The target was a LytTR family transcriptional regulator from Oscillatoriales.

Target sequence: MKGSFAQYAQESSTEIILYYINGNSETFSLPINSQQFQTILPQLLQQPWITFHLIDQTVCISTEKVMKIEIKPPINQMQGEGIFANSQRITPLQRNATR

Starting minibinder sequence: SQLIRLYKTVQELYFEFLVGAGPDINDPEAQAISRKATRMFALLLQVGDLGDEDSPEAQRLMREARAIYARERERVRRYIERLRRERQ

Predicted starting complex, target first:
């Protein structure tokens, strides 16, 4: 069981999973919560590069080579063109369920 | 707890920096600020891993993190103010 600080730090962080066009992915943890991350997300998506400063290295990632970004925990639902609130992911089991 | 309060304080400074600096990754000072923020977070996570905020090692780590924070608070403020003047 994690101590109260470790749980706090984890819950106040944002995980970002970047999926690259070559099929690989990387996961980064940012020491800001999802509401804070939501504030910078539009600017981030407009950049040609995303940069992560890690303790042992700096990673620069070309946004042109990123095909999908997953953000955990979820950010607040945004508004705008191409944004769909209250969506559901449909799986084969859900589509084929009879009861 | 003192550890959670300091972590929040560091987190707020880092967020202020991210918002104020914007997306320019080629600025060496912004990169240095980011590295110091990473160091502060690492120190505080190490304190959490020790499990006793009152131990001598935890106190040493907390003092180091606070010392860095004091310098970086002013550095971030000056940096953002300089950028604001340069962008007008």
């Amino acid at each position: 069981m994690k101590g109260s600080f470790a749980q706090y730090a984890q819950e106040s962080s944002t995980e970002i999973i970047l999926y690259y066009i070559n099929g690989n992915s990387e996961t980064f943890s940012l020491p800001i919560n999802s509401q804070q991350f939501q504030t910078i997300l539009p600017q981030l998506l407009q950049q040609p590069w995303i940069t992560f400063h890690l303790i042992d290295q700096t990673v620069c990632i070309s946004t042109e080579k990123v095909m999908k970004i997953e953000i955990k925990p979820p950010i607040n639902q945004m508004q705008g063109e191409g944004i769909f609130a209250n969506s559901q992911r449909i799986t084969p089991l859900q589509r084929n369920a009879t009861r | 707890s003192q550890l959670i309060r300091l972590y929040k304080t560091v987190q707020e400074l880092y967020f202020e920096f991210l918002v104020g600096a914007g997306p320019d990754i080629n600025d060496p000072e912004a990169q240095a600020i980011s590295r110091k923020a990473t160091r502060m977070f690492a120190l505080l996570l190490q304190v959490g891993d020790l499990g006793d905020e009152d131990s001598p090692e935890a106190q040493r780590l907390m003092r180091e993190a606070r010392a860095i924070y004091a310098r970086e608070r002013e550095r971030v403020r000056r940096y953002i103010e300089r950028l604001r003047r340069e962008r007008q």

Every structure and outcome described here was predicted by computation, not measured by experiment.

The first trial combined p.Leu3Phe and p.Phe15Leu in the binder's first helix. The predicted outcome was a large loss of affinity, leaving the starting design as the running best. Leu3 had rested against target Phe5, and Phe15 against target Gln36 and Thr39. The variant could not be placed reliably, and neither replacement could be blamed alone.

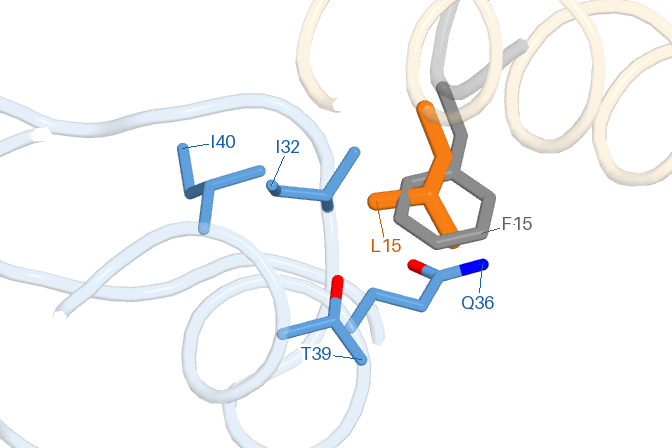
Replacement p.Phe15Leu, with the old side chain gray, the new one orange, and target Ile32, Gln36, Thr39 and Ile40 blue. Throughout, dashed lines are the polar contacts of just the one model drawn; the text counts only contacts that most of the models share.

Relative to the running best, p.Leu18Arg was predicted to strongly disfavor complex formation. Leu18, in the first helix, had lain against target Ile32 and Ile40. No dependable complex emerged, but a charged group probably suited these hydrocarbon side chains poorly.

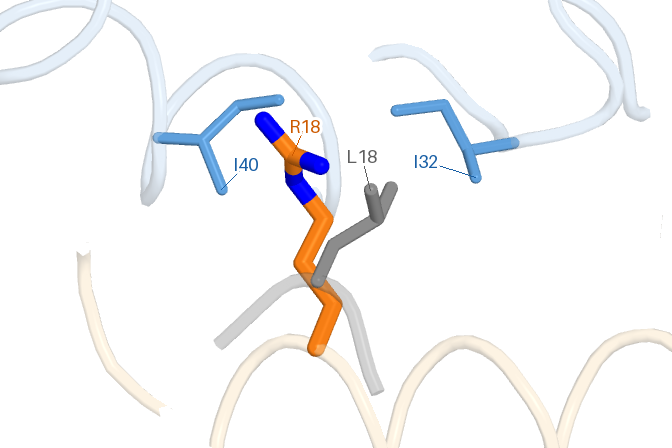
Replacement p.Leu18Arg beside target Ile32 and Ile40.

In terms of predicted binding, p.Tyr14Phe with p.Leu18Phe was a step backward. First-helix Tyr14 had contacted target Pro31, next to the isoleucines covered by binder Leu18. One position lost a hydroxyl and the other gained bulk, but the variant's placement was too uncertain to reveal the consequences.

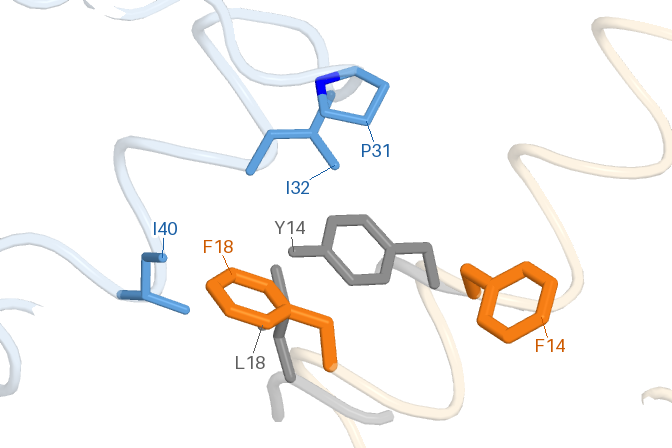
Replacements p.Tyr14Phe and p.Leu18Phe near target Pro31, Ile32 and Ile40.

With p.Gln11Tyr, predicted binding went down sharply. Gln11, midway along the first helix, had hydrogen-bonded to the target backbone at Ser12 and Pro31. A rigid ring presumably could not stand in for the slender amide, although no reliable structure showed this.

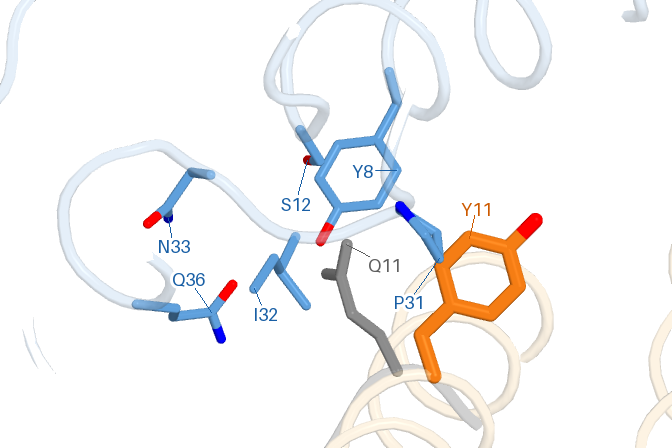
Replacement p.Gln11Tyr among target Tyr8, Ser12 and Pro31.

Against the target, the p.Phe15Tyr variant was predicted to perform better than the running best, and it was carried forward. The ring kept its contact with target Gln36, while packing against target Thr39 gave way to a hydrogen bond. The added hydroxyl apparently suited this polar stretch of target helix.

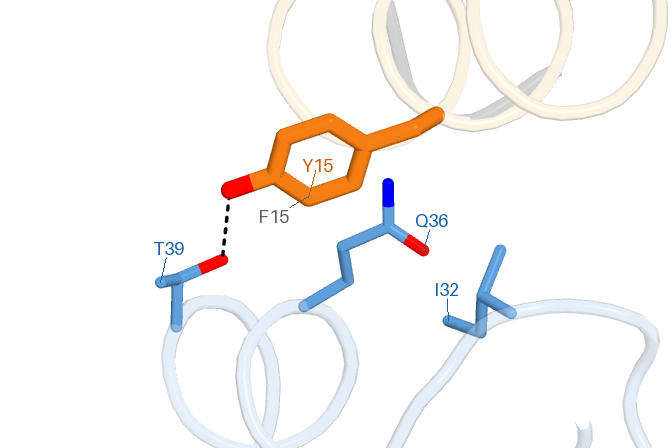
Replacement p.Phe15Tyr beside target Ile32, Gln36 and Thr39.

For p.Glu16Ala with p.Ala58Gly, the predicted outcome was a gain of affinity, and both joined the running best. Neither position, in the first and third helices respectively, touched the target steadily before or after. Binder Ala42 gained a contact with target Ile55, but the contacts offered no direct explanation.

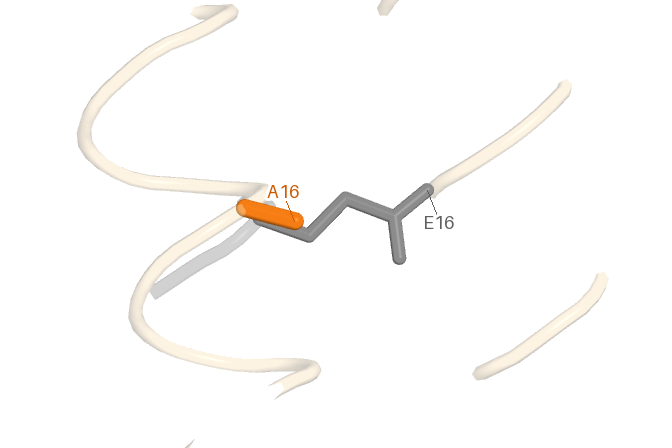
Replacement p.Glu16Ala, with no target residue near enough to draw.

Relative to the running best, p.Leu18Asn seemed in the prediction to disfavor complex formation. Leucine had packed against target Ile40, which the shorter, polar asparagine only grazed, and binder Pro23 parted from target Leu44. A new contact between binder Tyr14 and target Ile32 apparently did not repay the lost nonpolar packing.

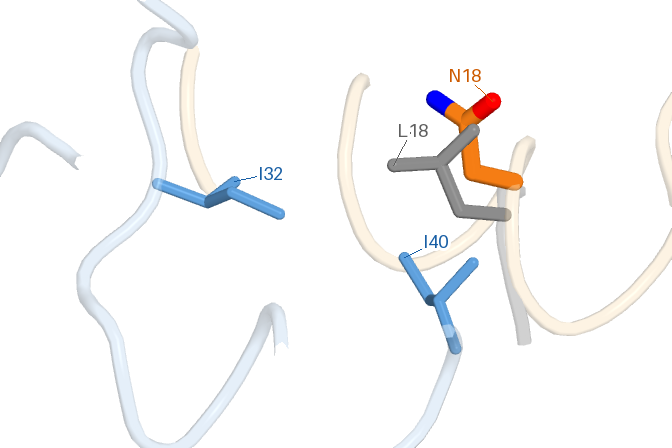
Replacement p.Leu18Asn near target Ile32 and Ile40.

In terms of computed binding, p.Tyr7Phe with p.Ala42Arg was a long step backward. The first-helix ring still covered target Phe5, Tyr8 and Ala9 and added Ser12, while second-helix Arg42 met target Ile55 as alanine had. However, binder Gln11 lost its hydrogen bonds to target Tyr8 and Ser12, and binder Leu18 left target Ile40. These indirect losses may have mattered most.

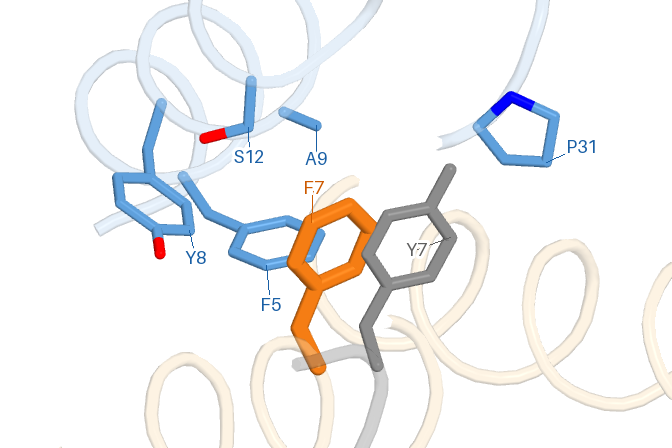
Replacement p.Tyr7Phe among target Phe5, Tyr8, Ala9 and Ser12.

With p.Leu3Lys and p.Ile4Phe, predicted binding fell steeply. At the start of the first helix, Lys3 still met target Phe5 but brought a charge toward its ring. Phe4 kept isoleucine's contacts with target Phe5 and Tyr8 but lost Ser4. Binder Lys8 and Gln11 also lost interactions with target Tyr8, suggesting a disturbed fit between the helices.

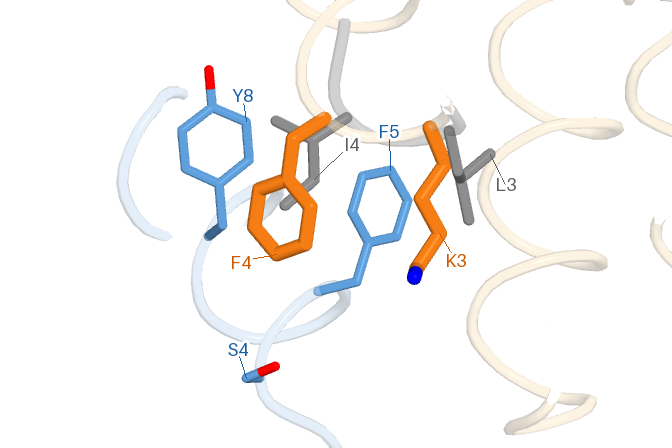
Replacements p.Ile4Phe and p.Leu3Lys beside target Ser4, Phe5 and Tyr8.

Against the target, the variant bearing p.Ala42Arg and p.Leu45Phe was predicted to perform worse than the running best. In the second helix, position 42 stayed on target Ile55, and Phe45 reached target Ala9 as well as Phe5. Yet binder Ile4 left target Phe5, and binder Lys8 and Gln11 lost interactions with target Tyr8. The added bulk may have displaced the first helix.

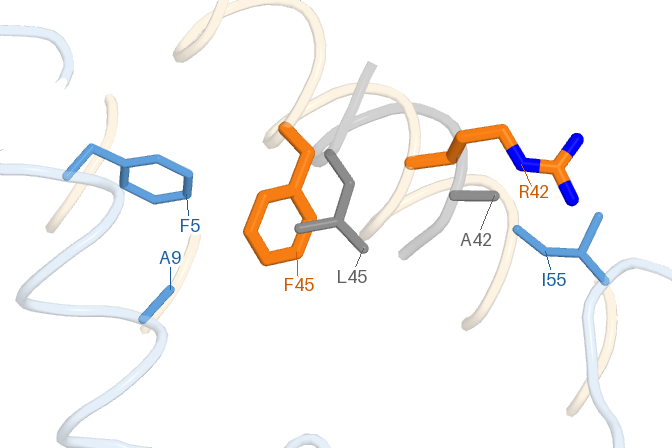
Replacements p.Leu45Phe and p.Ala42Arg near target Phe5, Ala9 and Ile55.

For p.Tyr15Arg with p.Leu44Phe, the predicted outcome was a large loss of affinity. Tyr15 had engaged target Gln36 and Thr39, whereas second-helix Leu44 had only brushed target Phe5. Losing the hydrogen-bonding ring was a plausible cause, but the complex was uncertain and the two effects were inseparable.

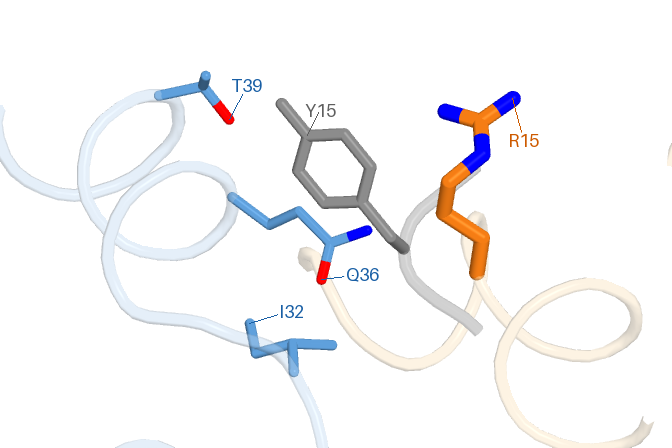
Replacement p.Tyr15Arg beside target Ile32, Gln36 and Thr39.

Relative to the running best, p.Leu18Lys was expected to disfavor complex formation. Lysine gave up leucine's contact with target Ile40 and found no steady partner, although binder Tyr14 and Tyr15 reached target Ile32. As with arginine, a charged side chain seemed ill matched to this nonpolar patch.

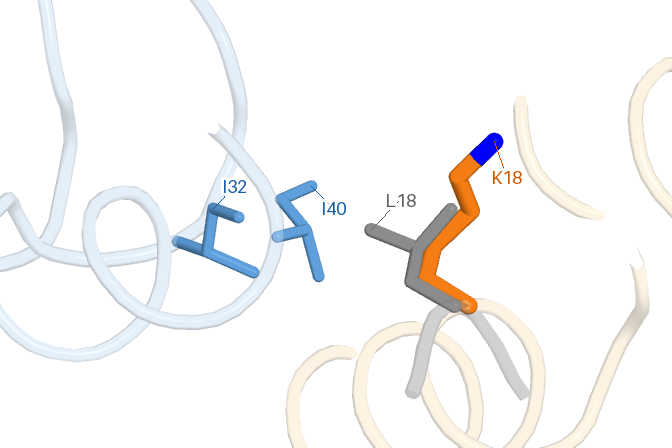
Replacement p.Leu18Lys near target Ile32 and Ile40.

In terms of predicted binding, p.Tyr14Phe alone was neither a clear gain nor a clear loss, and it was not kept. Phenylalanine retained the contact with target Pro31 and added Ile32. The ring, rather than its hydroxyl, therefore appeared to do the work here.

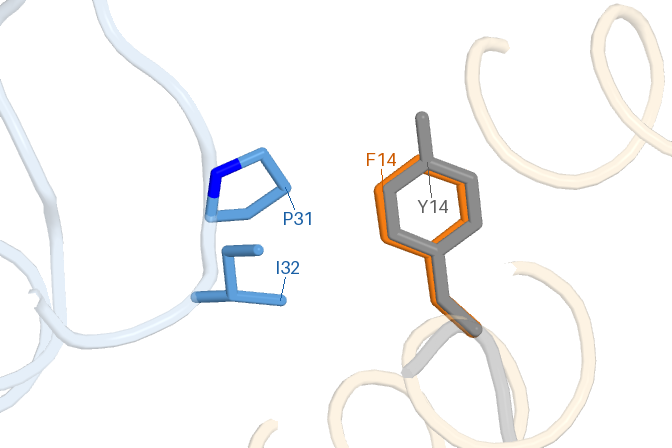
Replacement p.Tyr14Phe beside target Pro31 and Ile32.

With p.Gln11Glu and p.Pro23Ser, modelled binding dropped greatly. Gln11 had hydrogen-bonded to target Tyr8, Ser12 and the Pro31 backbone. Glutamate instead lay against target Pro31 and Ile32 and bonded to the Asn33 backbone. In the binder's loop, Ser23 kept target Gln47 but lost Leu44. A carboxylate cannot donate hydrogen bonds as an amide does, which may have broken the network, though either replacement could have contributed.

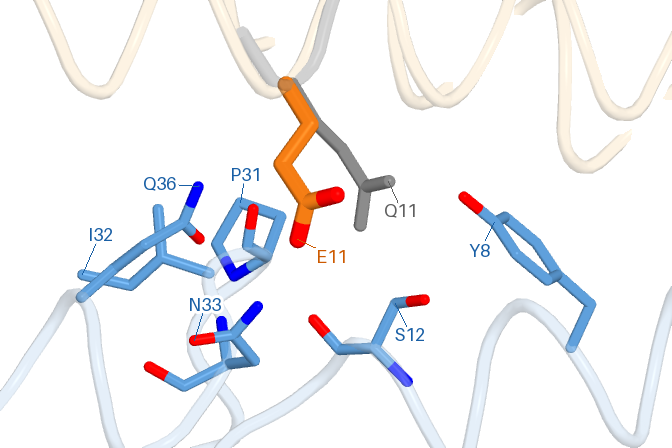
Replacement p.Gln11Glu among target Tyr8, Ser12, Pro31, Ile32 and Asn33.

Against the target, the p.Leu18Phe variant was predicted to perform far worse than the running best. The ring lost leucine's hold on target Ile40, binder Tyr15 lost its hydrogen bond to target Thr39, and binder Pro23 left target Leu44 and Gln47. Position 18 seemed to need leucine's shape as well as its hydrophobicity.

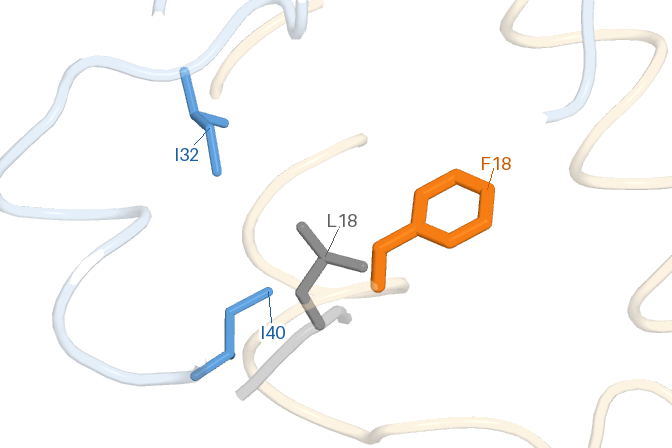
Replacement p.Leu18Phe beside target Ile32 and Ile40.

For p.Leu3Glu with p.Leu45Val, the predicted outcome was a large loss of affinity. Both leucines had pressed against target Phe5. Charged Glu3 still did, but the shorter Val45 scarcely reached it. Poorer nonpolar cover of that ring probably contributed, as may the loss of hydrogen bonds from binder Gln11 to target Tyr8 and Ser12.

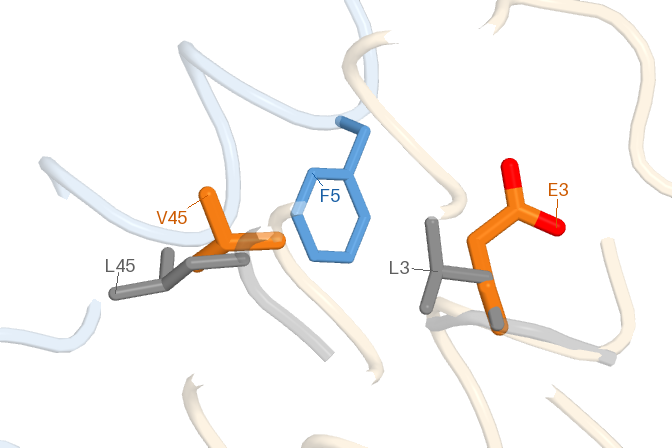
Replacements p.Leu3Glu and p.Leu45Val around target Phe5.

Relative to the running best, p.Phe41Tyr was computed to strongly disfavor complex formation. Either ring, projecting from the second helix, met target Pro31, but binder Pro23 and Ala42 lost target Gln47 and Ile55, respectively. Burying an unpaired hydroxyl might have been costly, though the contacts did not explain so large an effect.

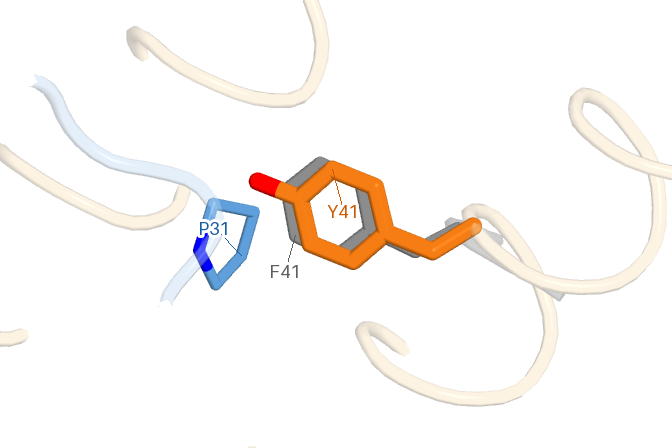
Replacement p.Phe41Tyr beside target Pro31.

In terms of predicted binding, p.Tyr15Ala with p.Leu45Asp was a step backward. Ala15 still touched target Gln36 but could not hydrogen-bond to Thr39, and Asp45 only skimmed target Phe5, which leucine had packed against. Each replacement weakened an interaction, so either could have been responsible.

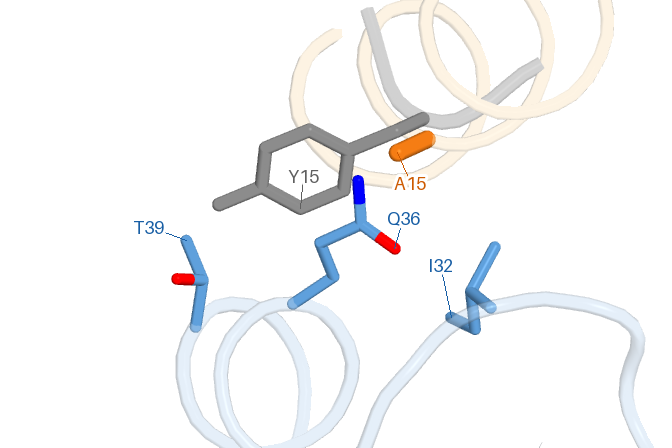
Replacement p.Tyr15Ala near target Ile32, Gln36 and Thr39.

With p.Asp24Glu and p.Arg84Glu, predicted binding went up, and both were kept. Neither position, in the loop and third helix respectively, had a steady target contact before or after. Binder Tyr14 gained packing on target Ile32 and binder Tyr15 on target Thr39. Binder Ile25 took over target Gln47 from binder Pro23, which also left target Leu44. The benefit seemed indirect, and its cause remained unclear.

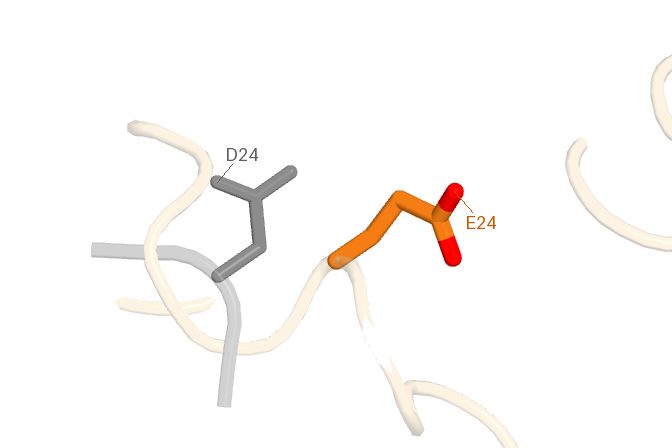
Replacement p.Asp24Glu, with no target residue close enough to show.

The best design overall carried p.Phe15Tyr, p.Glu16Ala, p.Asp24Glu, p.Ala58Gly and p.Arg84Glu. Its interface was modelled with confidence, and it was predicted to bind far better than the starting design.

Final sequence: SQLIRLYKTVQELYYAFLVGAGPEINDPEAQAISRKATRMFALLLQVGDLGDEDSPEGQRLMREARAIYARERERVRRYIERLERERQ

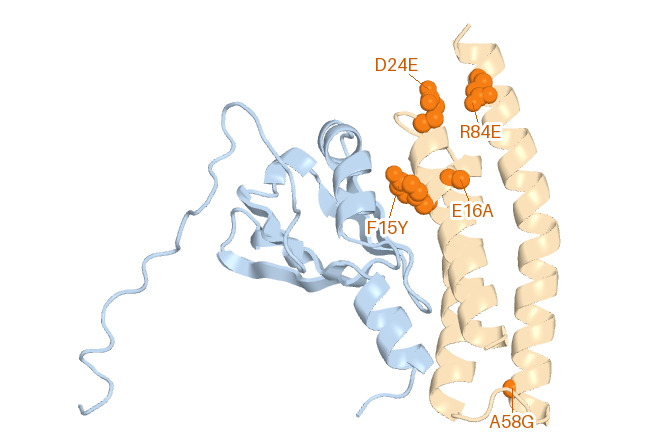
The final complex, with the target pale blue, the binder pale orange and side chains that differ from the start as orange spheres.

The predictions favored nonpolar binder residues at positions 3, 4 and 45 around target Phe5, with an aromatic ring at 7 spanning target Phe5, Tyr8 and Ala9. Against target Pro31, they accepted tyrosine or phenylalanine at 14 but preferred phenylalanine at 41. They favored the amide of Gln11 for hydrogen bonds to target Tyr8, Ser12 and Pro31, tyrosine at 15 for target Thr39, and leucine at 18 for target Ile40. Binder Asn26, Gln31, Ser34, Arg35 and Thr38 lined the target from Trp49 to Ile55, but were never varied.

The predictions disfavored charged, polar or aromatic replacements at 18, tyrosine at 11 and a hydroxyl at 41. Less conclusively, because the evidence came from paired replacements, they also disfavored charge at 3, 11, 15, 42 or 45, extra bulk around target Phe5, and loss of the ring at 15.